The starting design was a 71-residue minibinder of three helices, modelled with its first two helices lying against a DUF4325 domain-containing protein from an unclassified Methanimicrococcus.

Target sequence: MVNILTNTLNICKIIDSEFAVSFENGEKVYSEIKREIGNHGKVILSFAGISKAIPAFFSFLILVPEDFEGSQIRDLIEFKDMSEDHENIIDMVIVHTQKYHQDPEAYNSTFGSMLEI

Starting binder sequence: MRERYPPAVVPFAIRTVIEDAQEAMKNDKNDSFIKEYIKFLKELIEIVERLGENEKILKFLYKLLKELEKR

Predicted starting complex, target first:
């Protein structure tokens, strides 16, 4: 069934901040996302009011296939009101989530070289 | 909550750390952003320590945390 009653969650209102930064606040958003997917099968996540986001805030996306029987992130969550920077972050996190789930050992083996200076 | 995340979360978290720290050290709007970012760094350090990750990563994160906390 196509999701006719799709609710919009405003990140900034859930976390009461313009900064999508901490793991703690990311988990607050994911709790709301899970509730909406459970009730309506899909959810819209709006970036209105967010000035700065970092990839770690969206770490919860790695749990989506696990929590929803292998469902794809973009099948369950629609993203709206994004700046170019927000879009780049979400695209990156989704790609890395897909790579991780395809081959976790290969994904983890490239990690240690990221901070070589 | 952080115990649920797989090790793959660490690469997500580290990718923008240098740029984020530079932004947090700027003068405008920095109090709110710095407080949130310090919380994030403490969370990340706990995850990295629990996972037994590379000592270089921990050294870098502690250095960054101390620099931000002195503001």
């Amino acid at each position: 069934m196509v999701n006719i009653l799709t609710n919009t969650l405003n990140i900034c209102k859930i976390i009461d901040s313009e900064f999508a930064v901490s793991f703690e606040n990311g988990e607050k958003v994911y709790s709301e996302i899970k509730r909406e997917i459970g009730n309506h099968g899909k959810v819209i996540l709006s970036f209105a009011g967010i000035s700065k986001a970092i990839p770690a805030f969206f770490s919860f996306l790695i749990l989506v296939p696990e929590d929803f029987e292998g469902s794809q992130i973009r099948d369950l969550i629609e993203f709206k009101d994004m700046s170019e920077d927000h879009e780049n972050i979400i695209d990156m996190v989704i790609v890395h989530t897909q790579k991780y789930h395809q081959d976790p050992e290969a994904y983890n083996s490239t990690f240690g070289s990221m901070l070589e200076i | 909550m952080r115990e649920r995340y797989p090790p793959a979360v660490v690469p997500f978290a580290i990718r923008t750390v240098i740029e984020d720290a530079q932004e947090a050290m700027k003068n405008d709007k920095n109090d709110s952003f710095i407080k949130e970012y310090i919380k994030f760094l403490k969370e990340l350090i706990e995850i990295v320590e629990r996972l037994g990750e590379n000592e270089k990563i921990l050294k870098f994160l502690y250095k960054l945390l101390k620099e931000l906390e002195k503001r």

All structures and effects described here came from computation, and none from experiment. On the binder's first helix, Phe12 rested against target Ser59, Ile62, Val93 and His96. On the second, Phe40 met target Val21, Phe23, Ile54 and Ala56, while binder Glu43, Leu44 and Ile47 gathered around the same Phe23. Each new design was made from the best so far, called the incumbent, and its edits were kept only if it did better.

With R15G, the predicted interaction was essentially undisturbed. Binder Arg15 had lain against target His96 and Met114, whereas glycine only grazed target Phe111 and Met114. New contacts elsewhere, including binder Phe12 with target Met92, may have offset the loss.

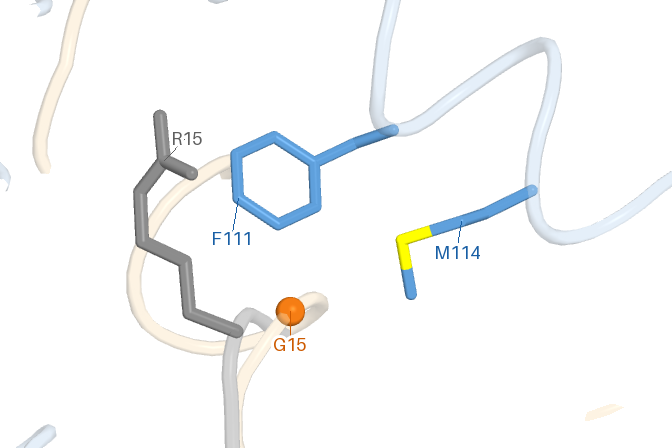
R15G beside target Phe111 and Met114, with the old binder laid onto the new pose, the old side chain in gray, the new residue in orange and target residues in blue. Each close-up shows one of several predicted models, with close polar atoms joined by dashes; the text goes by what most predictions agree on, which may be fewer bonds.

Versus the incumbent, the M1S and F60W design was predicted to be an equally good binder. Position 1 made no lasting contact in either form. On the binder's third helix, the larger Trp60 reached target Leu115, which phenylalanine had not, but the added contact brought no evident advantage.

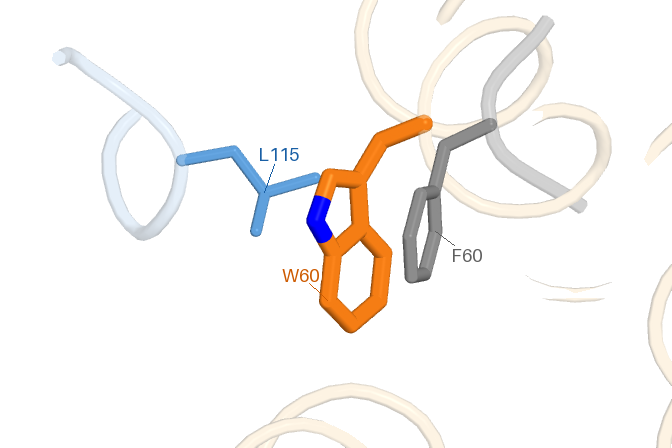
The binder's F60W edit beside target Leu115.

In silico, the F40L design's affinity declined sharply relative to the incumbent. Binder Phe40 had spanned the target's hydrophobic patch from Val21 to Ala56, and with leucine the binder could not be placed reliably. A broad aromatic ring probably covered this surface in a way that a branched chain could not.

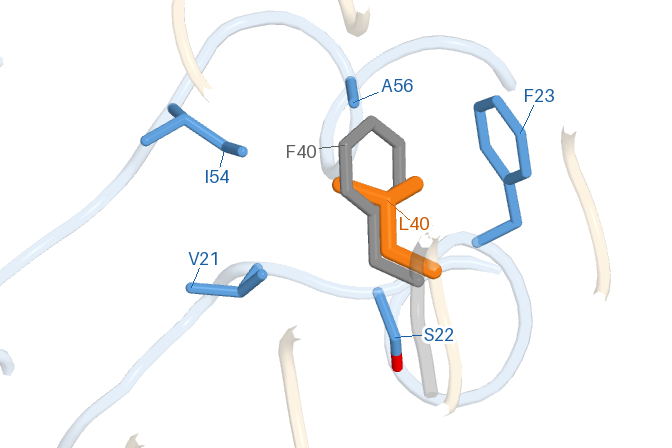
F40L among target Val21, Phe23, Ile54 and Ala56.

Due to S32E, the modelled interaction was reinforced. Serine and glutamate both touched target Phe19 from the second helix. Binder Glu43 gained a contact with target Ser22, while the first helix lost contacts with target Tyr107 and His96. These changes did not clearly explain the gain, but S32E was carried forward.

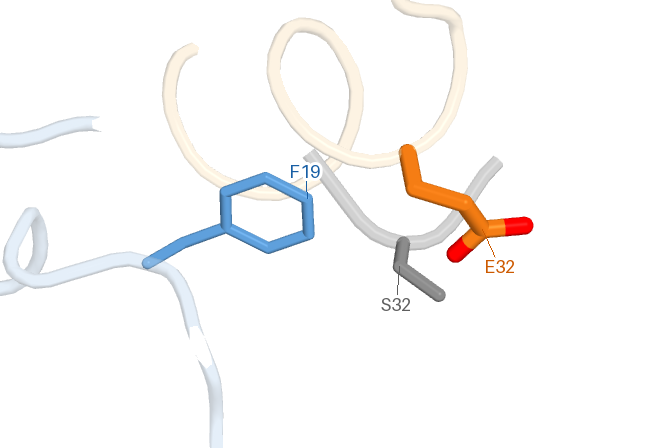
S32E next to target Phe19.

Against this new incumbent, the E3F and T16L design was predicted to be the stronger binder. Binder Thr16 had touched only target Pro55, whereas leucine also reached Ala56, Ser59, Val93 and His96, a largely nonpolar site suited to its longer hydrocarbon chain. In the binder's opening loop, Phe3 met target Phe23, where glutamate had had no steady partner. The pose also shifted, and neither edit could be credited alone. Both were kept.

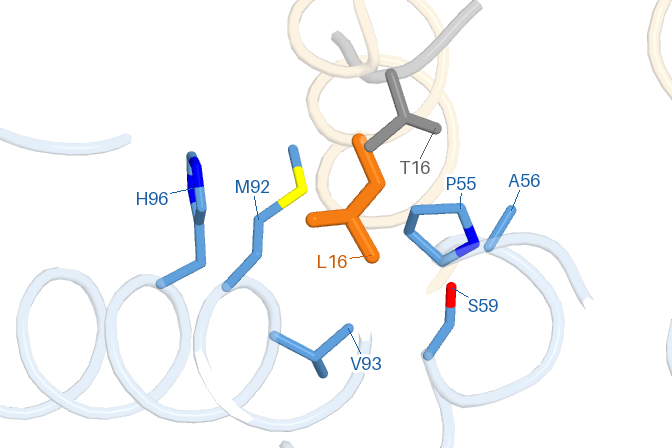
T16L with target Pro55, Ala56, Ser59, Met92, Val93 and His96.

The computed affinity of the D20N design was on par with the incumbent's. Asparagine sat against target Pro55 just as aspartate had, suggesting that this first-helix position did not need a negative charge.

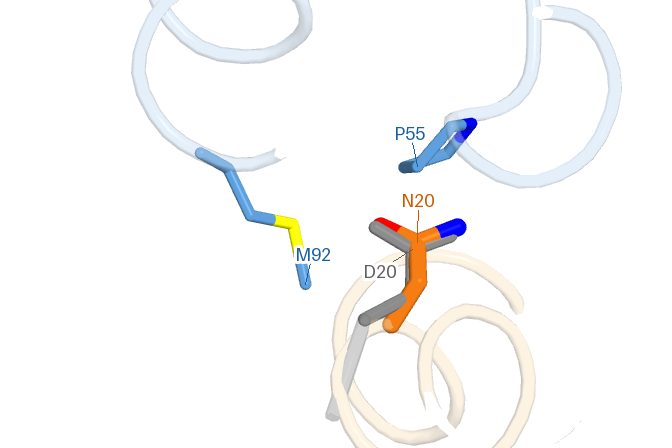
D20N near target Pro55 and Met92.

With E19I and Y37M, the predicted interaction was severely undermined. Binder Glu19 had touched target His96 and Met114, and isoleucine met Met92 instead. On the second helix, Met37 kept the tyrosine's contact with target Ile54 and added Val21, while binder Pro11 lost target Phe111. Removing either a polar partner for histidine or an aromatic ring could have been responsible.

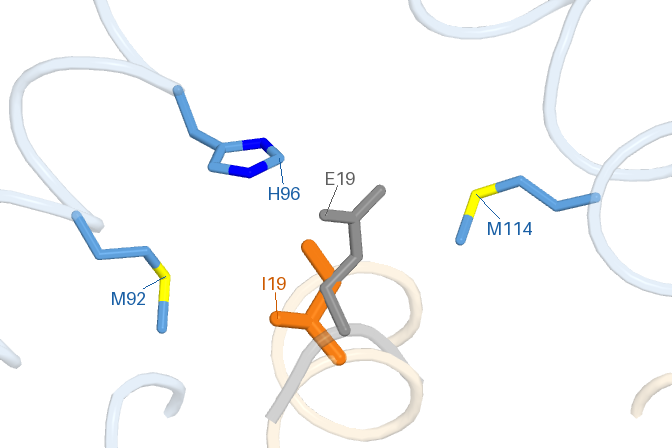
E19I with target Met92, His96 and Met114.

Versus the incumbent, the V17R and D28L design was expected to be much the weaker binder, and it yielded no reliable pose. Binder Val17 had just brushed target Ala56, and binder Asp28, in a loop, had formed a salt bridge with target Lys52. The edits put a long, charged side chain near a nonpolar surface and removed an ion pair, and either change might have been costly.

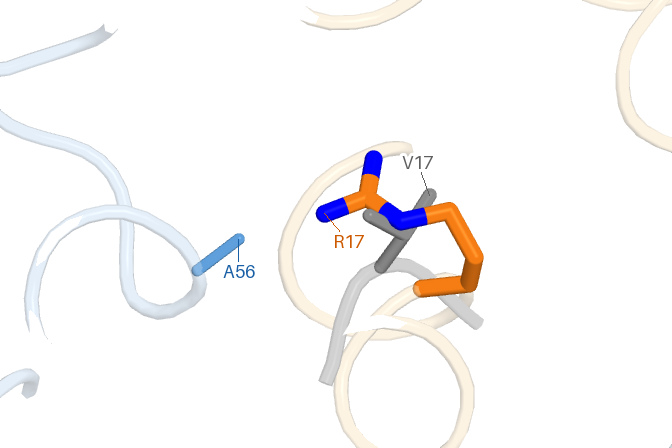
V17R near target Ala56, with the variant laid onto the earlier design's pose.

In silico, the F40V design's affinity declined relative to the incumbent. Valine still touched target Val21 and Phe23 but fell short of Ile54 and Ala56, and binder Ile47 lost target Phe23. This again pointed to the value of the ring, although size alone could not explain why leucine had cost more in the earlier background.

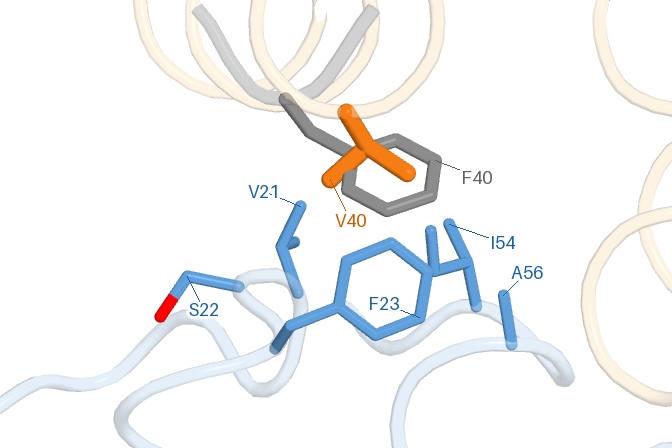
F40V among target Val21, Phe23, Ile54 and Ala56.

Due to R4K and F12L, the modelled interaction was undermined. Binder Leu12 retained target Ser59, Ile62 and His96 but gave up Val93, Thr97 and Tyr107, so it probably filled the site less completely. Binder Lys4 also lacked the backbone hydrogen bond that Arg4 had made to target Glu27, leaving each edit's share uncertain.

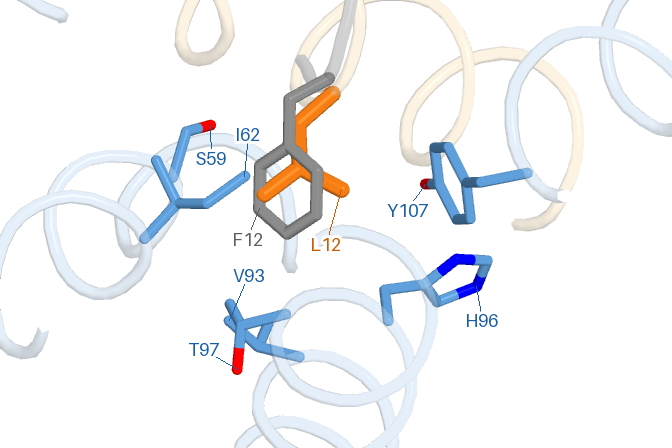
F12L with target Ser59, Ile62, Val93, His96, Thr97 and Tyr107.

Compared with the incumbent, the R2M and R15Y design was predicted to be the weaker binder. By now, binder Arg15 lay against target His96, Tyr107, Phe111 and Met114, with hydrogen bonds to Thr110 and the Tyr107 backbone. Tyrosine kept only the packing with His96 and Tyr107, perhaps because its rigid ring fitted less readily. Binder Met2 also lost arginine's faint contact with target Glu27.

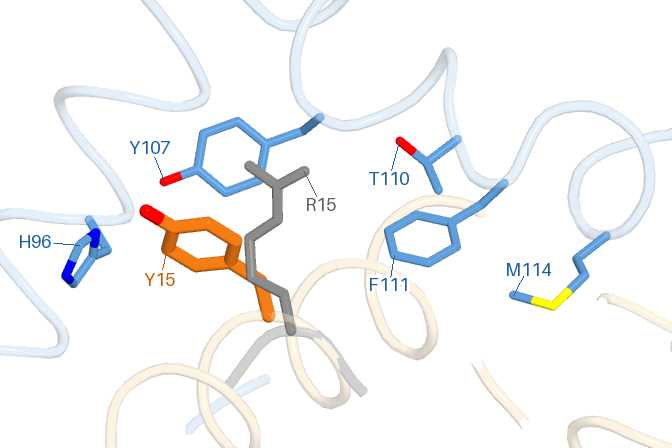
R15Y with target His96, Tyr107, Thr110, Phe111 and Met114.

The computed affinity of the D20R design fell far below the incumbent's. Binder Asp20 had rested on target Pro55, and no dependable pose emerged with arginine. Since neutral asparagine had been tolerated, added bulk or positive charge was a likelier cause than loss of the acid.

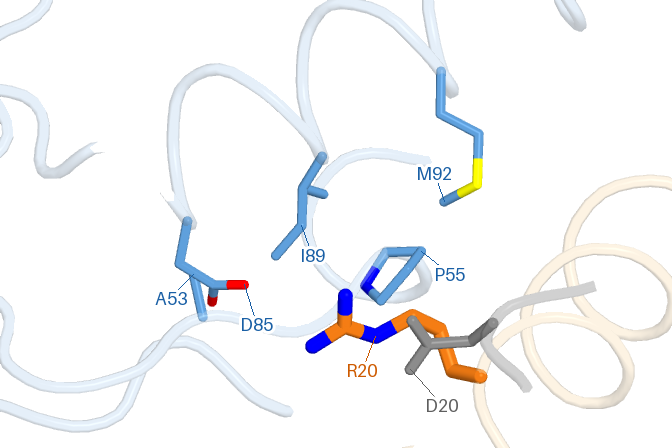
D20R with target Ala53, Pro55, Asp85, Ile89 and Met92.

With P11D and R15G, the predicted interaction was reinforced. Binder position 11 traded packing against target Phe111 for glancing contacts with Tyr100, Tyr107 and Asn108. Binder Gly15 gave up arginine's hydrogen bonds and close packing, while binder Ile18 gained target Phe111. Removing a proline and a long side chain may have let the first helix settle differently, though the contacts did not establish this. R15G alone had been neutral in the starting design, so the credit stayed with the pair, and both joined the incumbent.

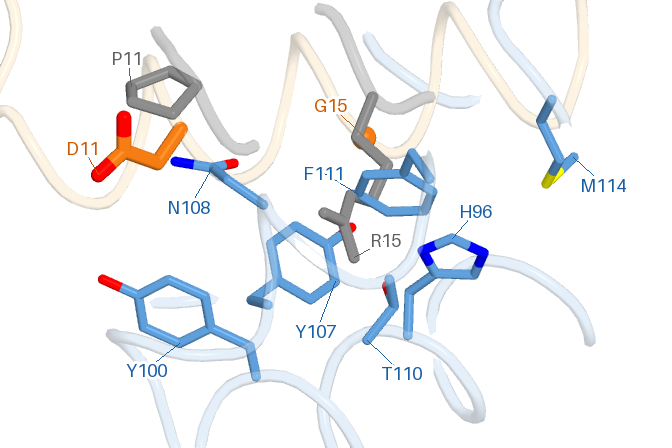
P11D and R15G near target His96, Tyr100, Tyr107, Asn108 and Phe111.

Versus that incumbent, the I47L design was expected to bind about equally well. Both isomers leaned on target Phe23 from the second helix, so the position of the branch apparently mattered little.

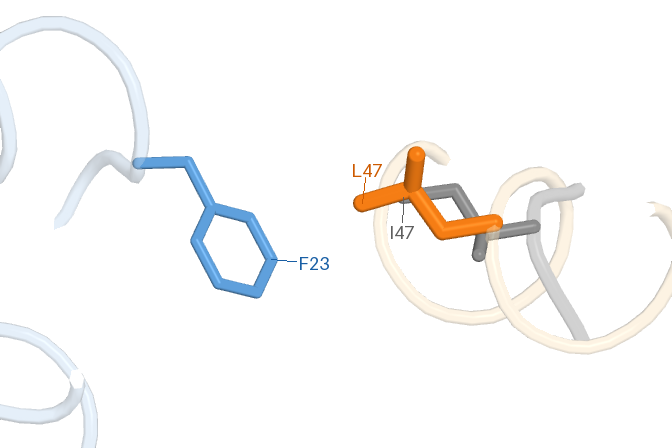
I47L beside target Phe23.

In silico, the affinity of the D28E and L64I design was on par with the incumbent's. Binder Asp28 no longer had a steady partner, and the longer glutamate reached target Lys52 to form a salt bridge. Binder position 64 stayed out of the interface. Ion pairs exposed to water often contribute little, which may have been the case here.

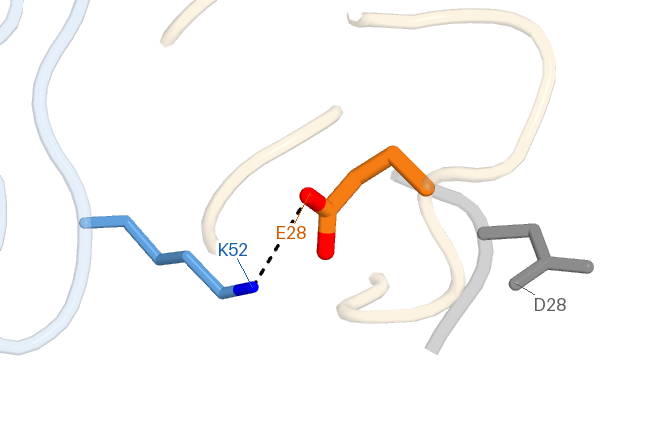
D28E beside target Lys52.

Due to L16S and F40V, the modelled interaction was greatly undermined. Binder Ser16 kept only target Pro55, losing Ala56, Met92, Val93 and His96. Binder Val40 again missed target Ile54 and Ala56, and the pose shifted. F40V alone had cost less in an earlier incumbent, suggesting that shrinking hydrophobic side chains on both helices compounded the damage.

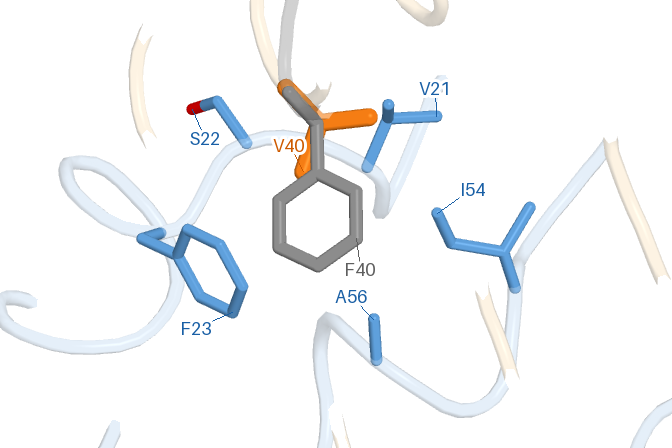
F40V with target Val21, Ser22, Phe23, Ile54 and Ala56.

The best design overall carried E3F, P11D, R15G, T16L and S32E. Its interface was modelled with confidence, and it was predicted to bind far better than the starting design.

Final binder sequence: MRFRYPPAVVDFAIGLVIEDAQEAMKNDKNDEFIKEYIKFLKELIEIVERLGENEKILKFLYKLLKELEKR

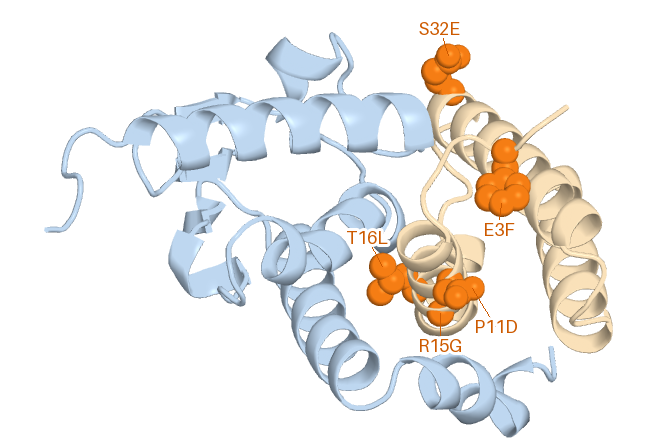
The whole final complex, with the target in pale blue, the binder in pale orange and the side chains that differ from the start as orange spheres.

Taken together, the predictions favored large hydrophobic side chains at three binder positions. These were an aromatic ring at 40 to span target Val21, Phe23, Ile54 and Ala56 and, on the evidence of paired edits, phenylalanine at 12 and leucine at 16 to fill the surface around target Val93 and His96. They also favored glutamate at binder position 32 and aspartate at 11 together with glycine at 15, and they accepted aspartate or asparagine at 20 and isoleucine or leucine at 47. They disfavored shrinking the three main side chains or placing arginine at 20, along with the edit pairs that included Arg17, Tyr15, or Ile19 with Met37. Extra contacts at the rim, with target Lys52 or Leu115, offered little predicted benefit.